Student: The target is acyl-CoA thioesterase 2, with this sequence: MLGVIDKNKENTVMSDYSQLIDELLATVALIEVSPDVFEGKSHDYVGARIFGGQVLAQAIMAAAHTLDKDKPCHSLHGYFLRGGDINQPVIYQVRRLRDGRSLSAREVTAIQYKQVRGKPPVEQVIFSMIASFSPMEEGLEYQEDMPVYPPPEDLLAEQDLKEEYVGKVPEALKARFMRRRHIEIKPVKPRDPIHPEPMKPKQANWLRIRELGNQPLAIQQALLAFSSDFYLVGTGLMSHGISFMTSGLQAASIDHSMHFHRHFDLNEWLLYDMWSDTTSNAMGLNHGQFWQDGKLVATVQQEGLMRLRVPKS

The starting minibinder is: MSEEEIEEILYRLLKYSLRNYSPYEYDEEEIEEEARQRVDNAKKKGNLEEALYAVAYALYFRGR

A model of the two together, with the target as the first chain:
Amino acid sequence: MLGVIDKNKENTVMSDYSQLIDELLATVALIEVSPDVFEGKSHDYVGARIFGGQVLAQAIMAAAHTLDKDKPCHSLHGYFLRGGDINQPVIYQVRRLRDGRSLSAREVTAIQYKQVRGKPPVEQVIFSMIASFSPMEEGLEYQEDMPVYPPPEDLLAEQDLKEEYVGKVPEALKARFMRRRHIEIKPVKPRDPIHPEPMKPKQANWLRIRELGNQPLAIQQALLAFSSDFYLVGTGLMSHGISFMTSGLQAASIDHSMHFHRHFDLNEWLLYDMWSDTTSNAMGLNHGQFWQDGKLVATVQQEGLMRLRVPKS
Amino acid sequence: MSEEEIEEILYRLLKYSLRNYSPYEYDEEEIEEEARQRVDNAKKKGNLEEALYAVAYALYFRGR
Repeated sequence: MLGVIDKNKENTVMSDYSQLIDELLATVALIEVSPDVFEGKSHDYVGARIFGGQVLAQAIMAAAHTLDKDKPCHSLHGYFLRGGDINQPVIYQVRRLRDGRSLSAREVTAIQYKQVRGKPPVEQVIFSMIASFSPMEEGLEYQEDMPVYPPPEDLLAEQDLKEEYVGKVPEALKARFMRRRHIEIKPVKPRDPIHPEPMKPKQANWLRIRELGNQPLAIQQALLAFSSDFYLVGTGLMSHGISFMTSGLQAASIDHSMHFHRHFDLNEWLLYDMWSDTTSNAMGLNHGQFWQDGKLVATVQQEGLMRLRVPKS
Repeated sequence: MSEEEIEEILYRLLKYSLRNYSPYEYDEEEIEEEARQRVDNAKKKGNLEEALYAVAYALYFRGR
């Protein structure tokens, strides 16, 4: 009996990944509603507001739909302007800024509509991005050495760490707390969010999207951007010995930039190495690097709001 | 819990979240409008209970 239960538990986990992947792919499968205007579904990935990673991924796909498939993204920068409503779709308006022989630029504006009684719907901009696209080509090569961390086979998955922690979660929230994330994540050095201590603002995760399958580069870039928004903003909190559970903490991503450097495959493990330079003016600056097979595949930068306030009732 | 009770609790939790955890400051009229709109959207989608747990989860962990 016990051996059967253990084996069935593993098989159930493998089955659940197929459904999670379908949901993730449906999120980045935009519908063109008019020329250069796309609609993306909203999903409750993280909480009550639209996850920034969803908007990043969908904005990349919206821009990519206006380009030939041989021009992947190499650079993007966007700002999170309002928390989006998870129960409404997001509209992405693409403006073609330039189409050169190799370099093309796009502006993407992400919008939701607010319904005001007796008035036309009010447009709310939730995100704005500029992105650049170009073909990959051979040329000069340089990178630093890939950092060395314990390999993913020596580490516990985020889901296993949740099982150890769930006893401390209020009963009404346990089911949501135990929901499996669409990205498989193995923290190199797991932390206790209840009793945080000041430490160097540096952390790393192994991540992958198991059973993603053979996907076009544009979809993989969108999903890497989706993945880059996990854990990153919290890096700046580490030097202050605070966590997202700290009373009165107001924390939110302000902007996000990425540069894509080399091919990668999200079906396999990537190392996401993150650090923070400084906190000042109620903000913290965070960086990330994605590594795979010794290659630097993408770099990330994100500033986050990090403010302590007495909550108002 | 009735649907009306869920709506009222969700509305109150959304106002608290917008007031205390939005990166952008809202005045009280804006908070009331935004919270009501989100409740109405959740109701239209048949997601009132899920929205309630999502907001409660976000407030407990303050990660949103």

Tutor: All structures and binding outcomes here are computed, and none is an experimental measurement.

Student: For the A58E design, which way does predicted binding to the target move?

Tutor: Upward: predicted binding improves. A58, in the binder's third helix, only grazes target A48. Glutamate reaches further and forms a salt bridge with target R49. That charge pairing probably explains the gain, which comes even though binder Y16 and R19 lose contacts with the end of the target chain. A58E is carried into the baseline, the best design so far.

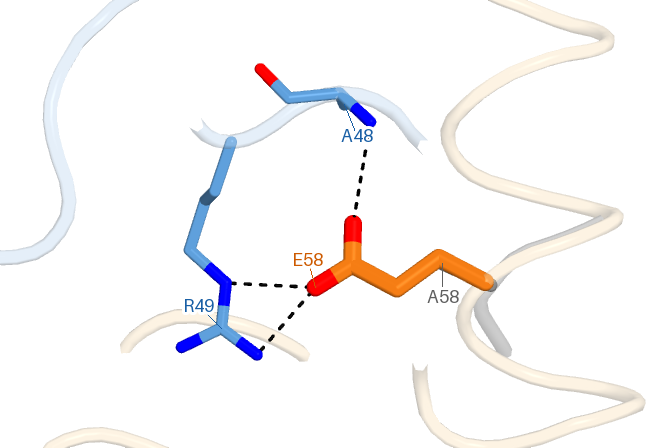
A58E beside target A48 and R49, with the old side chain in gray, the new one in orange and target residues in blue. Only one of the repeated predictions is pictured each time, with dashes for its possible hydrogen bonds; some don't hold up in repeat predictions, and the text doesn't count them.

Student: How does N41Q alter the way the binder recognises the target?

Tutor: Predicted recognition worsens sharply. N41, in the second helix, hydrogen bonds to target D85 and Q88 and rests against Q88. With glutamine, the binder cannot be placed reliably, so there are no new contacts to read. The amide is the same but sits a carbon further out, which suggests that this site is particular about reach. N41 stays.

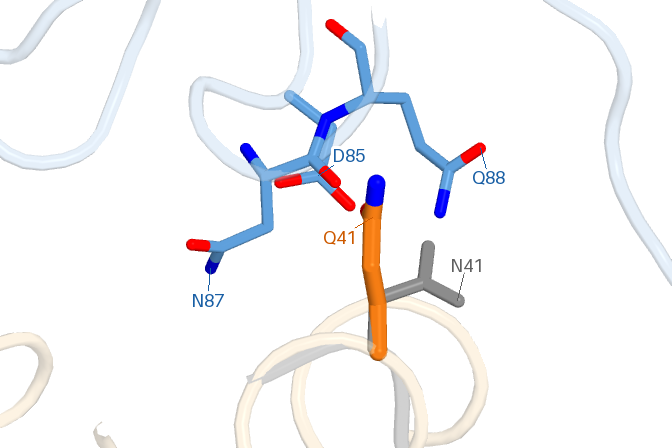
N41Q overlaid on the baseline pose, with target D85, N87 and Q88.

Student: How would you describe the impact of E25L on binding?

Tutor: Strongly negative, by the prediction. In the baseline, E25 lies in the loop after the binder's first helix and only skims target Q250 and R307. Leucine skims those and R309. Elsewhere, binder E34 loses its salt bridge to target K114, and binder N41 its hydrogen bond to target Q88. An acid may suit the nearby arginines better than a greasy side chain does, but the faint local contacts don't explain so large a drop. We keep E25.

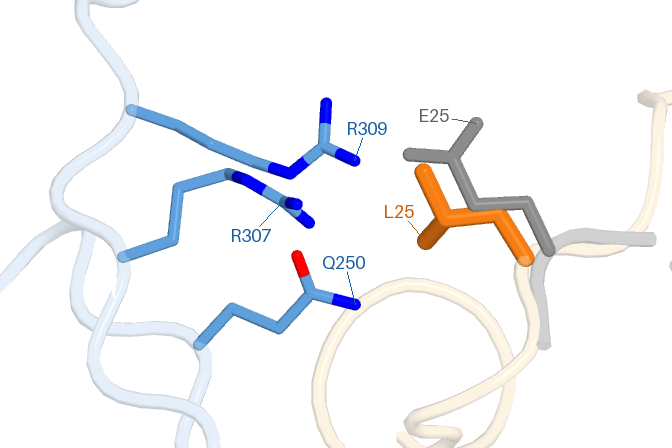
E25L near target Q250, R307 and R309.

Student: Does A51M push the affinity of the binder up or down?

Tutor: Up, in the prediction. A51, in the third helix, has no lasting contact with the target, whereas methionine settles against target A48 and I86. Binder Y16 and R19 also regain their contacts with the target's tail. A long, flexible, nonpolar side chain plausibly fills space that alanine leaves empty. A51M joins A58E in the baseline.

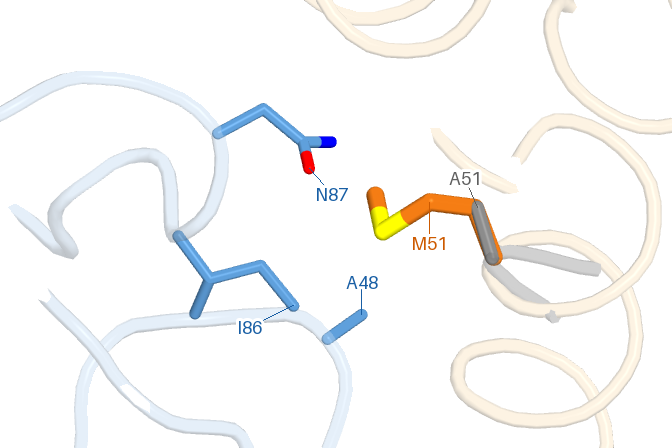
A51M with target A48, I86 and N87.

Student: For Y57L, what is the direction of any change in binding?

Tutor: Steeply downward, the prediction says. Y57, in the third helix, lies against L173, R176 and F177 on a target helix. The leucine design has no trustworthy bound arrangement. Leucine is hydrophobic, but it lacks the broad, flat face that can cover nonpolar side chains and lie along an arginine, so shape may be what is missing. Y57 remains.

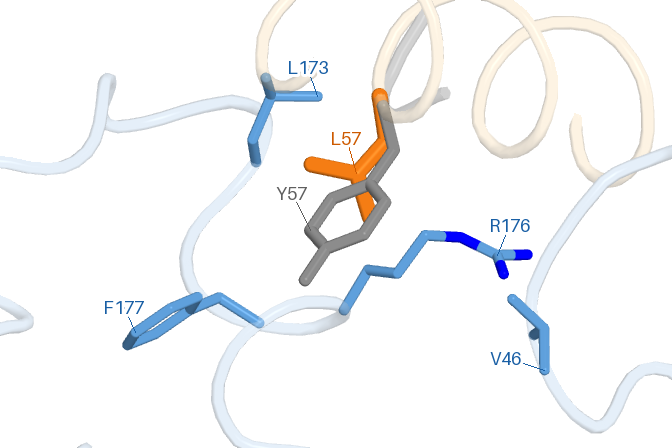
Y57L overlaid on the baseline pose, with target V46, L173, R176 and F177.

Student: What does K45R/Y57H do to recognition of the target?

Tutor: Predicted recognition is essentially unchanged. K45, in the second helix, leans on target N87; arginine does too, and adds a hydrogen bond to its backbone. H57 stays against target R176 and F177 but gives up L173. Set beside the leucine result, this suggests that a flat ring matters at 57, although a gain from one edit could be masking a loss from the other. Neither is carried forward.

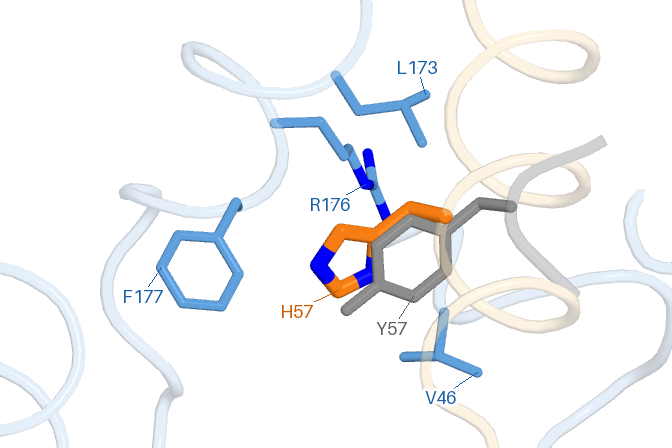
The Y57H edit with target V46, L173, R176 and F177.

Student: How would you describe the effect of A42K?

Tutor: Negative, most likely: predicted binding weakens. A42, in the second helix, just brushes target N87, and lysine makes fuller contact with it. Further away, binder R19 gains a backbone hydrogen bond to target R309, while it and binder Y16 let go of target S313. These shifts don't clearly account for the decline, but they show that added contact need not help. A42 stays.

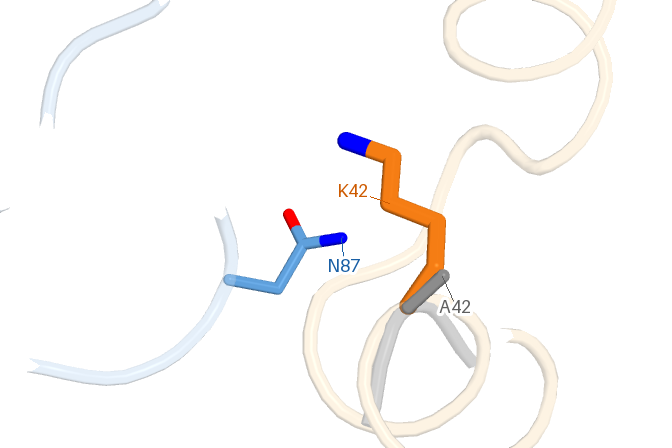
A42K next to target N87.

Student: I'd welcome your opinion on whether N41S/E58V moves affinity up or down.

Tutor: Predicted affinity goes far down. The baseline has binder N41 hydrogen bonded to target D85 and Q88, and binder E58 paired with target R49. With both replaced, no dependable complex emerges. Serine may be too short for the first role, and valine has no charge for the second, but we can't divide the blame between them. The baseline stands.

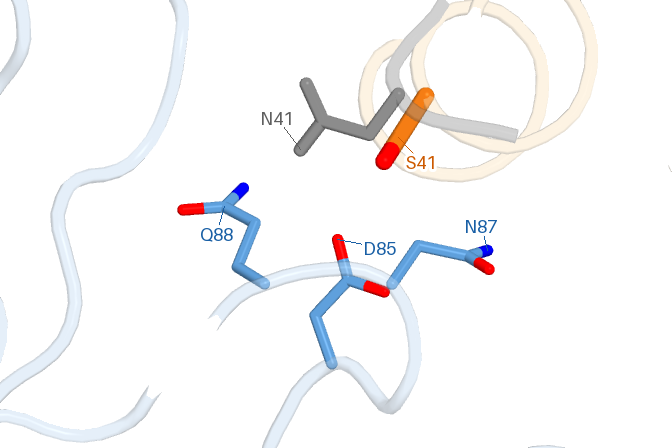
The N41S edit with target D85, N87 and Q88.

Student: For the N20Q/A54F design, which way does binding go?

Tutor: Downward: predicted binding deteriorates greatly. N20, in the first helix, nestles against target P311 and K312 and makes hydrogen bonds involving target Q250 and the K312 backbone. Q20 merely grazes target A251. In the third helix, A54 touches target A48, whereas F54 meets target V169, L173 and F177. The whole binder sits differently, so these are not simple additions to the old interface. Either the bulky ring or the longer amide could be displacing it, and both edits are dropped.

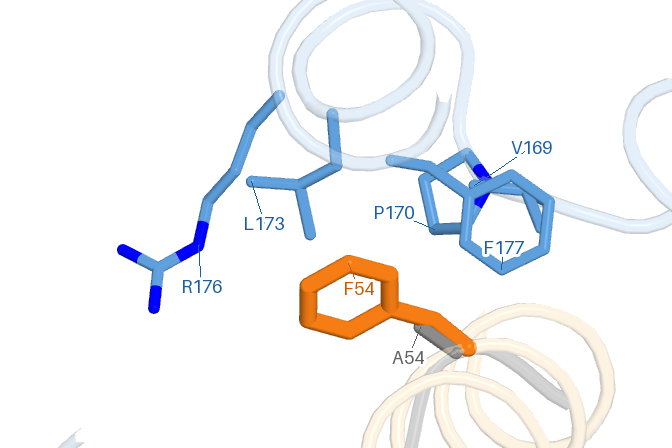
The A54F edit, with the earlier binder overlaid on the new pose, and target V169, P170, L173, R176 and F177.

Student: How does Q37N/E50K change the way the binder recognises the target?

Tutor: Recognition is predicted to improve. In the second helix, N37 keeps the contact with target K114 and the hydrogen bond to the target Q115 backbone that Q37 makes, though it no longer rests against Q115. In the third helix, E50 has a salt bridge with target R176, and K50 instead lies against target Y45. Binder L14, Y21 and Y24 gain contacts with target A48, L249 and R82 respectively, while binder M51 leaves target I86.

Lysine's long carbon chain can suit an aromatic neighbour, and the old salt bridge appears dispensable in this combination. Neither edit can take the credit alone, and both enter the baseline.

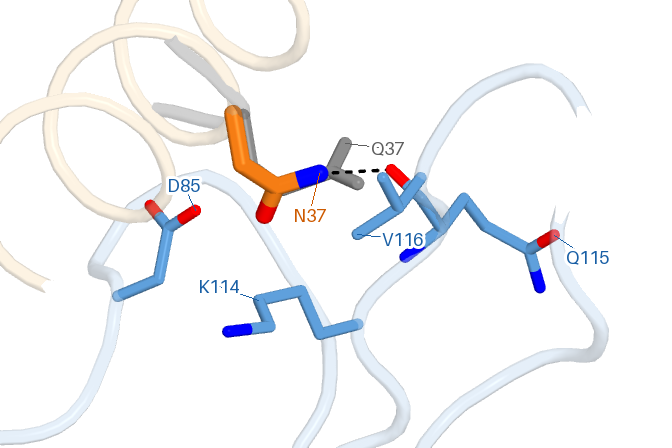
The Q37N edit with target D85, K114, Q115 and V116.

Student: What impact does D40V have on binding?

Tutor: A very negative one, according to the prediction. D40, in the second helix, forms a salt bridge with target R117. The valine design yields no credible placement on the target. Valine cannot pair with arginine, and losing that pairing is a reasonable explanation, though there is no reliable structure to check it against. D40 is retained.

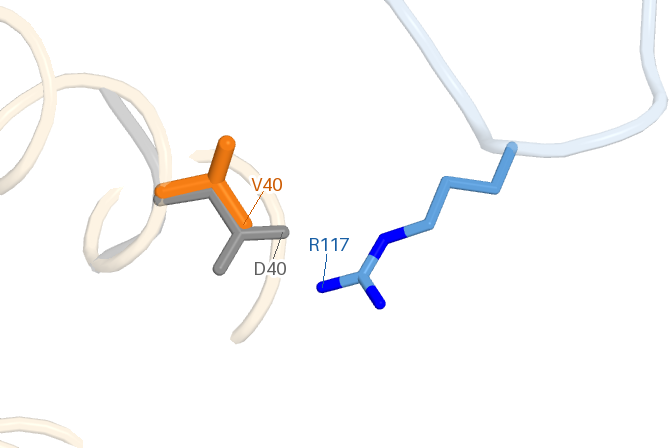
D40V overlaid on the baseline pose, with target R117.

Student: Would you say N47D pushes affinity up or down?

Tutor: Down, as modelled. N47, in the third helix, touches target Y45 and hydrogen bonds to both it and target N87. Aspartate keeps the Y45 interactions but loses the bond to N87, and some binder contacts with the target's tail also go. The two side chains are nearly the same shape, so the site may need asparagine's hydrogen bond donor, or may dislike a negative charge. N47 stays.

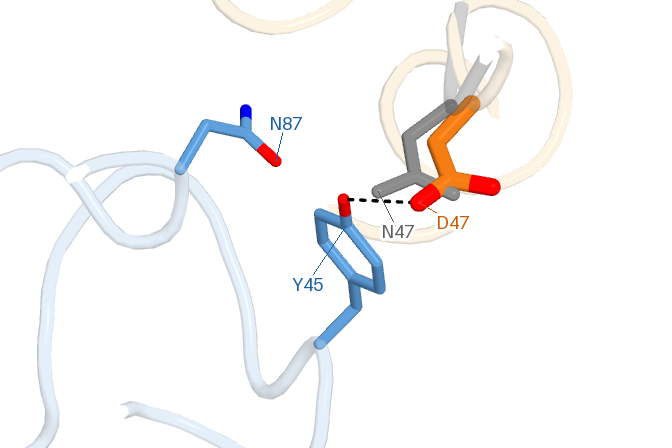
N47D with target Y45 and N87.

Student: For S22V/Y24P, what direction does binding take?

Tutor: Downward, and by a large predicted margin. Both positions are in the loop after the first helix. The backbone of S22 hydrogen bonds to target Q250, while Y24 lies against target R82 and hydrogen bonds to it. With both edits, the binder's position is too uncertain to interpret. Proline removes the ring and hydroxyl and restricts the backbone, and branched valine could also reshape the loop. Either might be responsible, and neither is kept.

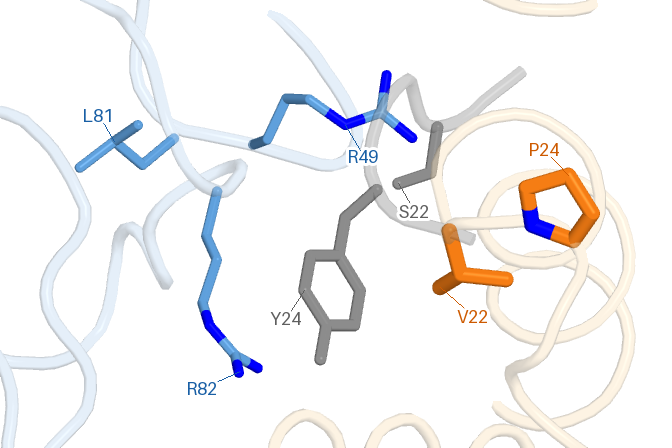
S22V/Y24P overlaid on the baseline pose, with target R49, L81 and R82.

Student: How does N41T affect recognition?

Tutor: It worsens in the prediction. Binder N41's hydrogen bonds to target D85 and Q88 disappear, and threonine has only glancing contact with target D85, N87 and Q88. Glutamine, threonine and serine all appear in poorer designs, although serine comes with a second edit. The likeliest reading is that this site wants an amide at just asparagine's length, so N41 remains.

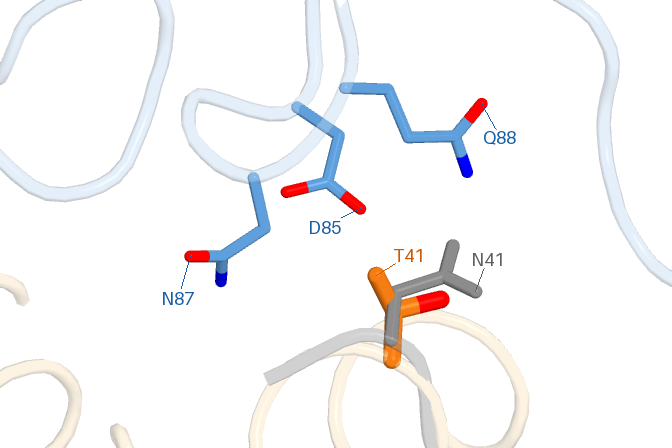
N41T with target D85, N87 and Q88.

Student: How would you describe the impact of Y60E?

Tutor: Negative, most likely, with weaker predicted binding. Y60, in the third helix, covers target P170 and L173, whereas glutamate holds on to L173 alone. Binder L14, Y16 and R19 lose contacts too. A charged side chain is probably a poor substitute for a ring on this nonpolar patch. We keep Y60.

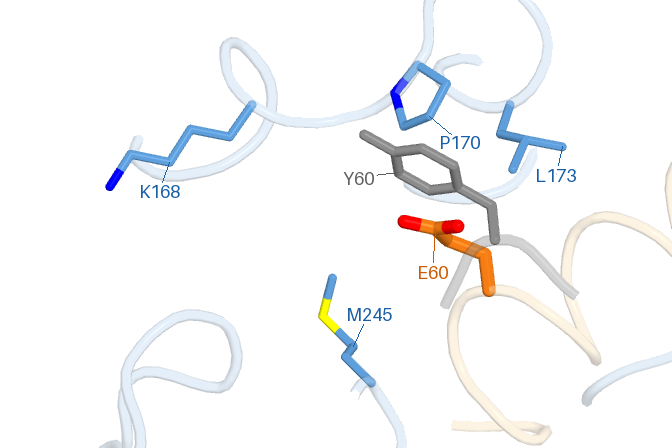
Y60E with target K168, P170, L173 and M245.

Student: Which design is best overall, and what does this target want from a binder?

Tutor: The best carries Q37N/E50K/A51M/A58E. It is predicted to bind far better than the start, and its interface is modelled with confidence. Its sequence is: MSEEEIEEILYRLLKYSLRNYSPYEYDEEEIEEEARNRVDNAKKKGNLEKMLYAVAYELYFRGR

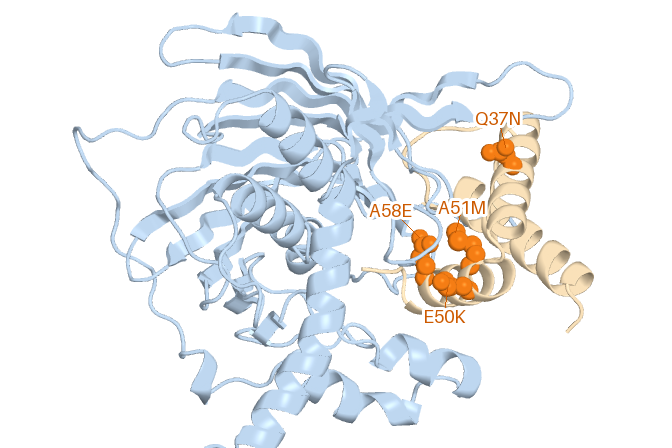
The whole final complex, with the target in pale blue, the binder in pale orange and the side chains that differ from the start as orange spheres.

Tutor: On the binder's third helix, the predictions favor rings at 57 and 60, which join F61 in covering the target's largely nonpolar surface around P170, L173 and F177. They also favor methionine at 51 against target Y45 and A48, an acid at 58 facing target R49, and asparagine at 47 bonding to target Y45 and N87.

On the second helix, they favor aspartate at 40 for target R117 and asparagine at 41 for target D85 and Q88. Binder E33, E34 and R38 add polar contacts, though no edit tests them. N37 and K50 are supported only as a pair. Around the binder's first loop, the predictions favor keeping E25 and, on the evidence of paired edits, N20, S22 and Y24.

They argue against nonpolar replacements for the acids at 25 and 40, leucine at 57, lysine at 42, an acid at 47 or 60, a longer or shorter side chain at 41, and a bulky ring at 54 combined with glutamine at 20.